# Nanobody changes against an ATP synthase delta/epsilon subunit

The target is the ATP synthase F1 complex delta/epsilon subunit N-terminal domain-containing protein from Actinomycetaceae.

Target sequence: MALQVSIVSRQAELFRGEATHVAIPTVTGSLGILPGRQPLLAAMQAGTVDLTLVGGGTRSIDVDEGFASVDEDEVTIVVDRQIGDQSE

Starting nanobody, numbered sequentially along the chain: EVQLVESGGGLVQPGGSLRLSCAASGRTEDLKFMGWFRQAPGQEREFVALIMLSGGVTDYSDSAKGRFTISRDNAKNTVYLQMNSLKPEDTGVYFCAAFRIVRAFSTYWGQGTQVTVSS

The predicted pose of the binder on its target:
């Protein structure tokens, strides 16, 4: 099972792909997202979006403020600014 | 492209209620979220409430939970903010926002509507 993830900024699409886990920096704390999660909409604060990718590996994207939505394993993350992009 | 028009602001006593409306027009088919933000004098604009236009999932700031309700009338392309149990600290300009996501995201803002809570 996998999450279908899109991360977009005002300028570009920052990531599109499949992940087994996504962690997002919500205003109430870090929130982990797994496949099968109930629908969610959350305001995000500055921090790091952490992805565990299908096929292994990780990716971390430092972001400013934004919003995240989850519905039927589709994760959409909207951010004002990307600070950095790191893959492992 | 997208135009947002707020209405419903005004002067109200503590404990009172107001209902804000935000009508969206133009190219509204690709909007993903709409929401409300507010700004008091000398403060930064702060998140109040957000609604996903498909499915109607919502999120609220801690200060809005339990008192404010965001909703959408799909037929009218309008979102509402029902504000109950208003407090003086809710005073500010309330802005409607809409978020379009294609390959990148765009934010559209209304001009704001003043809410004043005082005796």
């Amino acid at each position: 099972m996998a999450l279908q993830v899109s991360i977009v900024s005002r300028q570009a699409e920052l990531f599109r792909g499949e992940a087994t886990h996504v962690a997002i920096p919500t205003v109430t704390g870090s929130l982990g997202i797994l496949p099968g999660r109930q629908p969610l909409l959350a305001a995000m604060q500055a921090g790091t979006v952490d992805l565990t990718l299908v096929g292994g590996g990780t990716r971390s994207i430092d972001v400013d403020e934004g919003f995240a939505s989850v519905d039927e394993d589709e994760v959409t993350i909207v951010v004002d600014r990307q600070i950095g992009d790191q893959s492992e | 492209e997208v135009q947002l028009v707020e209405s419903g602001g005004g002067l109200v006593q503590p404990g009172g209620s107001l209902r804000l409306s935000c009508a969206a027009s133009g190219r509204t088919e690709d909007l993903k979220f709409m929401g409300w933000f507010r700004q008091a004098p000398g403060q930064e604009r702060e998140f109040v409430a957000l609604i996903m236009l498909s499915g109607g999932v919502t999120d609220y700031s801690d200060s809005a939970k339990g008192r404010f309700t965001i909703s959408r009338d799909n037929a009218k392309n309008t979102v509402y903010l029902q504000m109950n149990s208003l407090k003086p600290e809710d005073t500010g300009v309330y802005f409607c926002a809409a978020f379009r996501i294609v390959r990148a995201f765009s934010t559209y803002w209304g001009q704001g509507t003043q809410v004043t809570v005082s005796s």

All structures and binding outcomes here are computed, and none comes from an experiment.

## The CDR loops on the target's strands

In the binder's CDR1, K32 rests on target T76, and F33 on target L41 and S69. Does K32L+F33L show enhanced predicted affinity over the starting design, the first reference?

No, greatly diminished, so the reference stands. The candidate finds no reliable pose. Losing either the charge or the flat ring could be responsible.

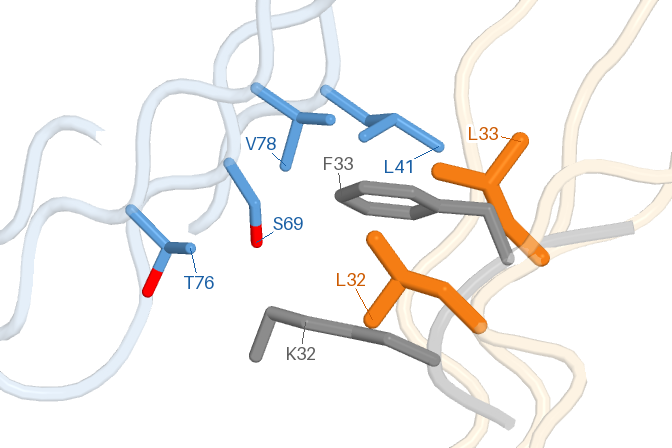
K32L+F33L near target L41, S69, T76 and V78, with old side chains gray, new ones orange and target residues blue. In every panel, a dashed line is a polar contact in that particular model; some don't hold up in repeat predictions, and the text doesn't count them.

Binder M52, in CDR2, touches target L41. F105, in CDR3, lies against target V8, S9, R10, V78, V79 and D80, with a backbone-to-backbone hydrogen bond to S9. Does M52R+F105V weaken predicted binding?

No, it strengthens it, and this candidate becomes the reference. R52 forms a salt bridge with target D71, while V105 gives up V79 and D80 but keeps the backbone bond. Target F67 gains binder F33 as a partner and loses framework F37 and F47, and binder K32 leaves target T76. The charge pair is a plausible cause, though either change may contribute.

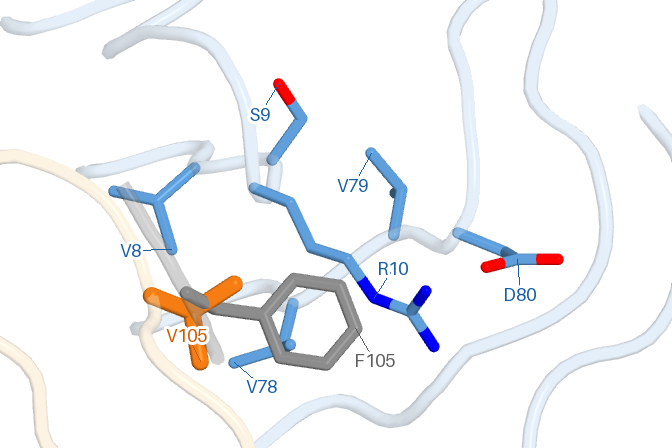
F105V among target V8, S9, R10, V78, V79 and D80.

Binder F33 now covers target L41, F67 and S69. Is predicted binding tighter or looser after F33G?

Much looser, and the change is dropped. No convincing complex emerges. Glycine has no side chain, so it probably leaves this largely nonpolar patch uncovered and makes CDR1 more flexible.

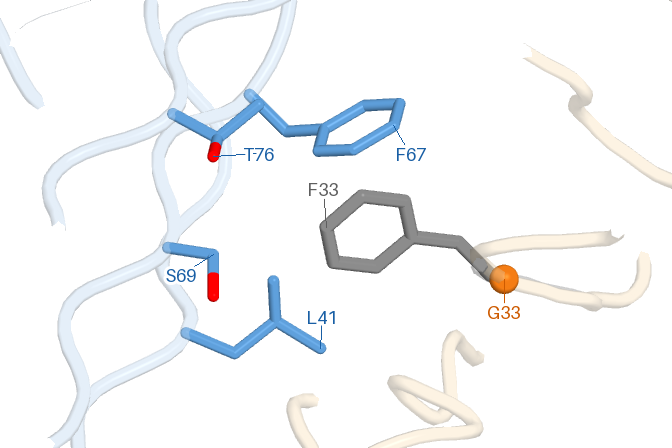
F33G laid onto the reference pose, beside target L41, F67, S69 and T76.

Binder V105 nestles against target V8, S9, R10 and V78. Does V105D show enhanced predicted affinity over the reference?

No, sharply diminished, so valine stays. The candidate lacks a dependable pose. Although target R10 offers a positive charge nearby, a carboxylate beside V8 and V78 would probably lose its water without adequate compensation.

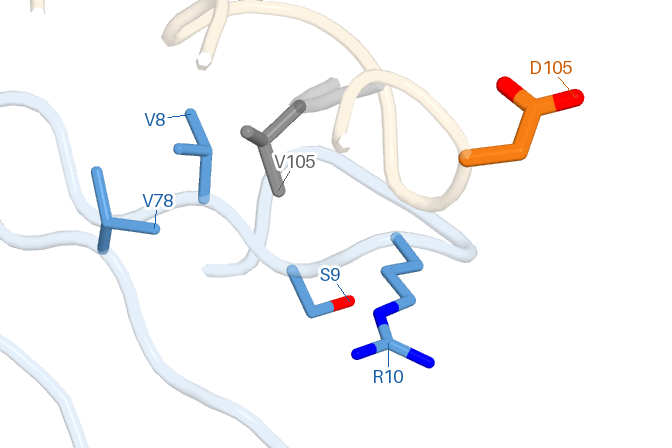
V105D laid onto the reference pose, beside target V8, S9, R10 and V78.

## The surface around target L41

In CDR2, binder L50 contacts target L41 and F67, and V57 contacts target P39, L40 and L41. Does L50M+V57M weaken predicted binding?

Yes, it does, and neither change is kept. M50 has the same partners as leucine, while M57 trades target L41 for D71. Flexible methionines may fit this nonpolar surface less snugly than branched side chains, but their separate effects are unknown.

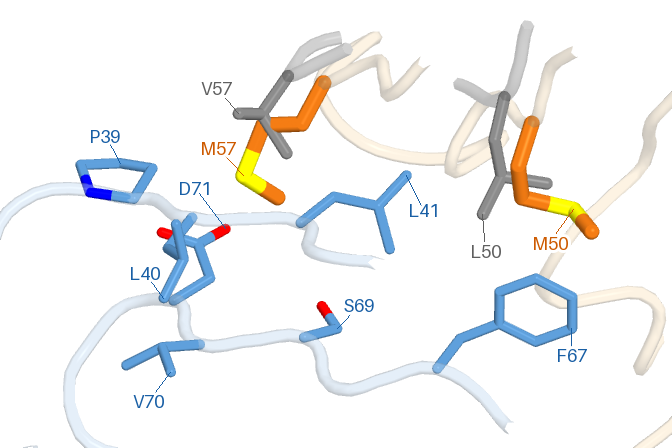
L50M+V57M beside target P39, L40, L41, F67, S69, V70 and D71.

The ring of binder F33 spans target L41, F67 and the hydroxyl-bearing S69. Is modelled binding tighter or looser after F33H?

Tighter, making this the new reference. H33 lets go of L41, stays against F67 and S69, and hydrogen-bonds to S69. Binder I101 also settles onto target T76 and V78. Histidine probably suits this mixed patch because it keeps a flat ring while giving the serine a polar partner.

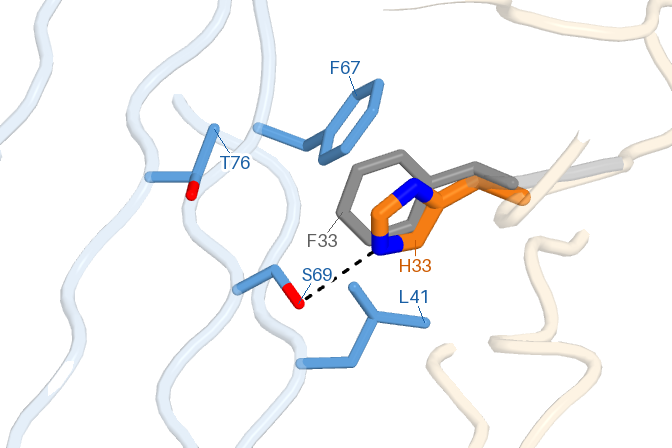
F33H with target L41, F67, S69 and T76.

Binder D59, in CDR2, touches target L41 and A42 and hydrogen-bonds to the backbone of A43. Does D59E show enhanced predicted affinity over the reference?

No, comparable, so aspartate is retained. E59 keeps the hydrogen bond and adds packing against A43. Either carboxylate can apparently reach the backbone, and the extra length brings no clear benefit.

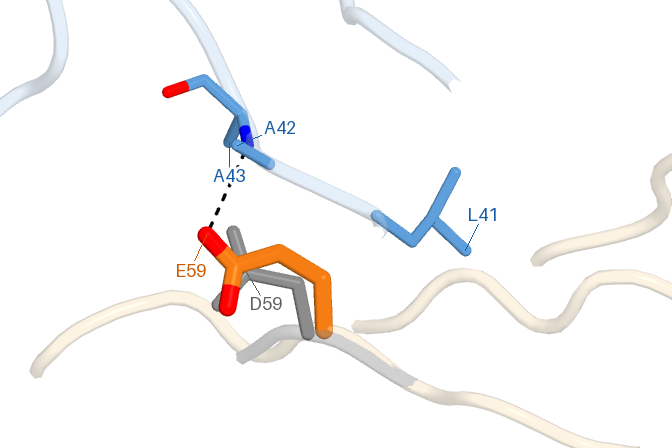
D59E beside target L41, A42 and A43.

## From target D71 across to A43

Binder R52 forms a salt bridge with target D71, and I101, in CDR3, lies on target V8, T76 and V78. Does R52A+I101V weaken predicted binding?

Yes, severely, and the reference is unchanged. A52 loses the salt bridge and only grazes target L41, while V101 no longer reaches V78. Both shortened side chains give something up, so the cost may be shared.

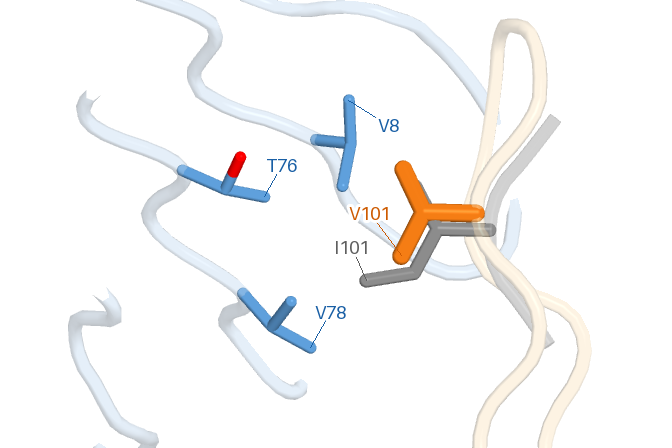
I101V with target V8, T76 and V78.

Binder R52 reaches target D71 with a long, positively charged side chain. Is predicted binding tighter or looser after R52H alone?

Looser, so arginine stays. H52 merely brushes target L41, S69 and D71, although binder V57 picks up target P39. Histidine is shorter and mostly neutral, which suggests that arginine's reach and charge matter here.

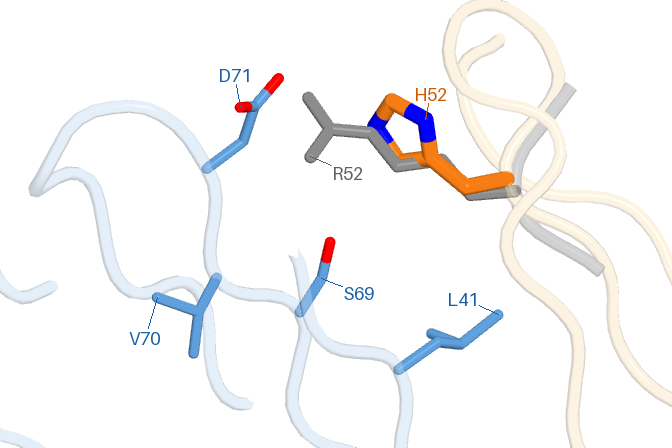
R52H near target L41, S69, V70 and D71.

Binder L50 sits on target L41 and F67, while D59 touches L41 and A42 and bonds to the A43 backbone. Does L50F+D59F show enhanced predicted affinity over the reference?

No, heavily diminished, and both changes are discarded. No trustworthy pose is found. Phenylalanine at 59 cannot accept the hydrogen bond, and either bulky ring might crowd the surface around target L41.

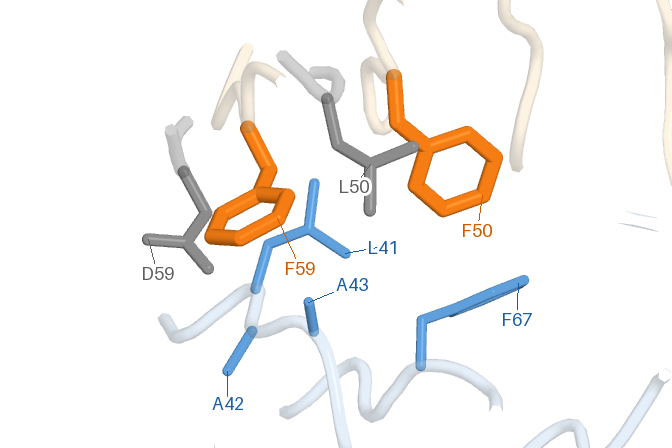
L50F+D59F beside target L41, A42, A43 and F67.

Binder H33 leans on target F67 and hydrogen-bonds to S69. Does H33I weaken modelled binding?

Yes, it does, and histidine is kept. I33 holds on to F67 but loses S69, and binder I101 slips off target V8. A purely aliphatic side chain seems to satisfy only the nonpolar part of this site.

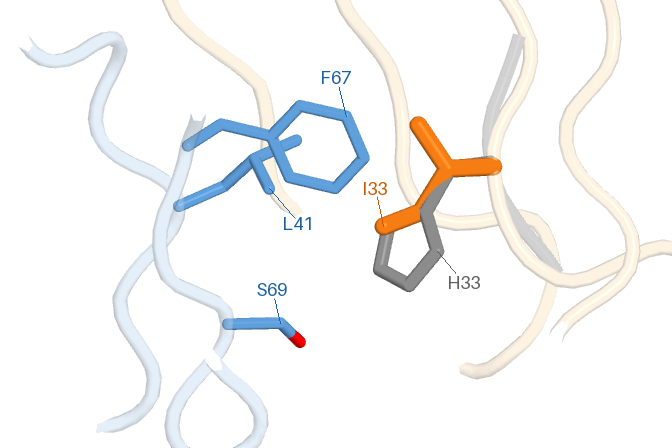
H33I with target L41, F67 and S69.

The same binder H33 contacts target F67 and S69 through a flat, polar ring. Is predicted binding tighter or looser after H33P?

Far looser, leaving the reference in place. P33 touches only F67. Binder R52 also loses its packing on target D71, and I101 shifts from target V8 to F67. Besides removing the hydrogen bond, proline constrains the backbone and may disturb how the neighboring loops sit.

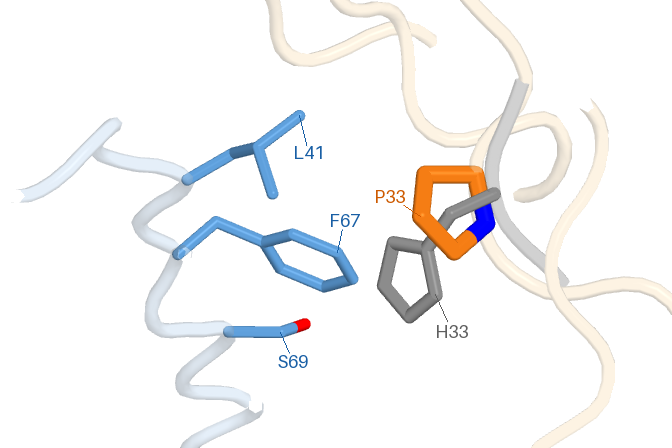
H33P with target L41, F67 and S69.

In CDR2, binder T58 only skims target L41, while D59 contacts L41 and A42 and bonds to the A43 backbone. Does T58A+D59G show enhanced predicted affinity over the reference?

No, markedly diminished, so neither carries forward. Both new residues make just glancing contact with L41, and the hydrogen bond disappears. Binder V57 gains target P39, while I101 loses target T76. The missing carboxylate is the likelier cause, though T58A could also alter the binder's own structure.

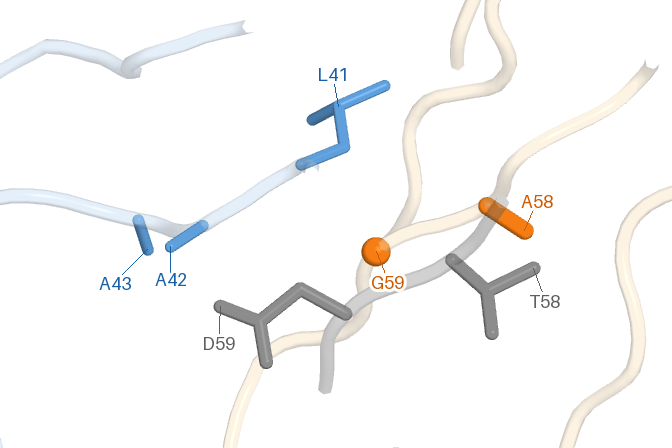
T58A+D59G near target L41, A42 and A43.

## CDR3 along the target's S9 to E13 loop

Binder V105 fits against target S9, R10 and V78, with its backbone bonded to that of S9. Does V105M weaken predicted binding?

Yes, it does, so valine remains. M105 preserves the backbone bond and the contacts with R10 and V78, but stops packing against S9. Size alone is an unlikely explanation, since the starting phenylalanine fits here. Methionine's flexibility may make for a less settled fit.

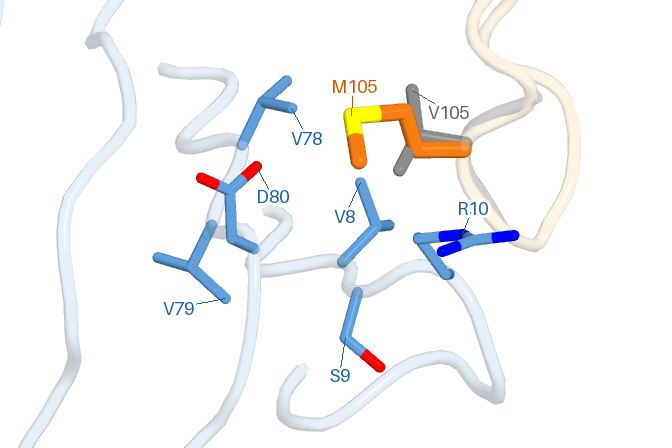
V105M among target V8, S9, R10, V78, V79 and D80.

Binder R52 pairs with target D71, and A104, in CDR3, touches target A12. Is modelled binding tighter or looser after R52I+A104V?

Much looser, and the pair is set aside. I52 rests on target L41 and S69 with no salt bridge, and binder D59 loses its packing on target A42. V104 keeps A12 and adds target R10. Given the result for R52H, losing arginine probably accounts for much of the decline, leaving the effect of valine unknown.

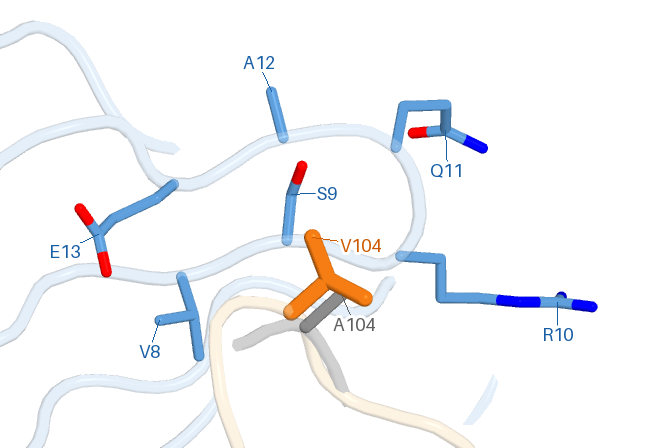
A104V beside target V8, S9, R10, Q11, A12 and E13.

In CDR3, binder V102 has no lasting contact with the target, and A104 touches target A12. Does V102G+A104I show enhanced predicted affinity over the reference?

Yes, enhanced, and both changes are adopted. I104 lies against target R10 as well as A12, G102 lightly brushes target V8 and R16, and binder I101 leaves V8. Isoleucine may cover the nonpolar stem of R10, while glycine may let the loop bend more comfortably. Neither change is tested alone, so the credit cannot be divided.

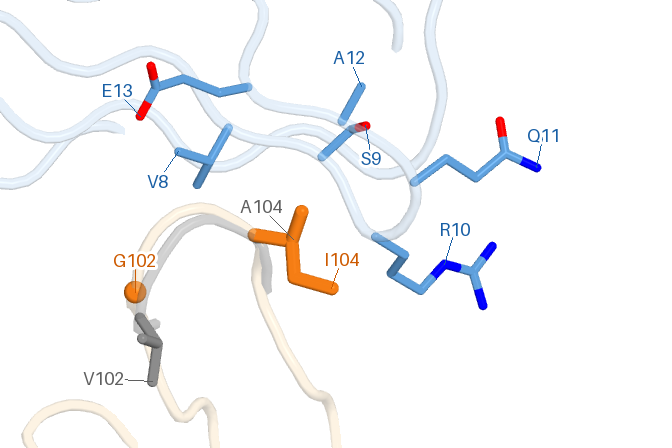
V102G+A104I beside target V8, S9, R10, Q11, A12 and E13.

## The whole interface

This last candidate is the best overall. It carries F33H+M52R+V102G+A104I+F105V, has a confidently modelled interface, and is predicted to bind far better than the starting nanobody.

Final sequence: EVQLVESGGGLVQPGGSLRLSCAASGRTEDLKHMGWFRQAPGQEREFVALIRLSGGVTDYSDSAKGRFTISRDNAKNTVYLQMNSLKPEDTGVYFCAAFRIGRIVSTYWGQGTQVTVSS

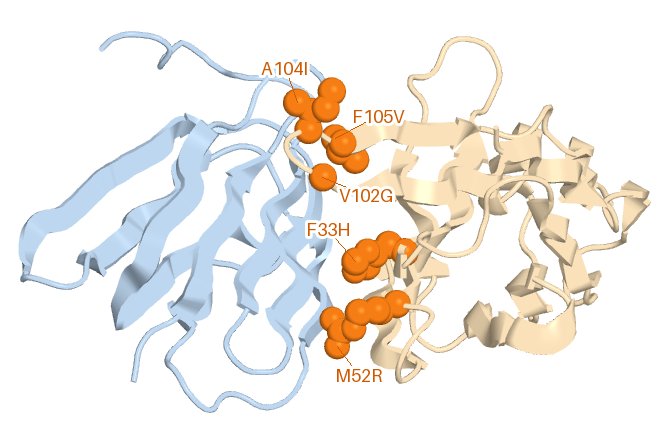
The final complex, with the target pale blue, the binder pale orange and side chains that differ from the start as orange spheres.

On the target's strands, the predictions favor nonpolar packing combined with well-placed polar groups. Binder L50, V57, F99 and I101 together cover target P39, L40, L41, F67, T76 and V78, while framework F47 meets target A43. Binder position 33 does best with histidine, which both touches target F67 and bonds to S69. Position 59 suits either aspartate or glutamate, bonded to the target's A43 backbone.

At binder position 52, the predictions favor arginine. It forms a salt bridge with target D71 in earlier references. In the final model it packs against D71 and hydrogen-bonds to target S69 and the backbones of L40 and V70, so its value probably extends beyond charge.

Along the target's loop, the favored CDR3 has branched nonpolar side chains: I104, introduced together with G102, on target R10 and A12, and V105 on target S9, R10 and V78, with its backbone bonded to S9.

The predictions argue against glycine, proline or isoleucine at binder position 33, histidine at 52, and aspartate or methionine at 105. Paired changes that remove R52, strip the carboxylate from 59 or replace L50 also fare poorly, though the blame there is less certain.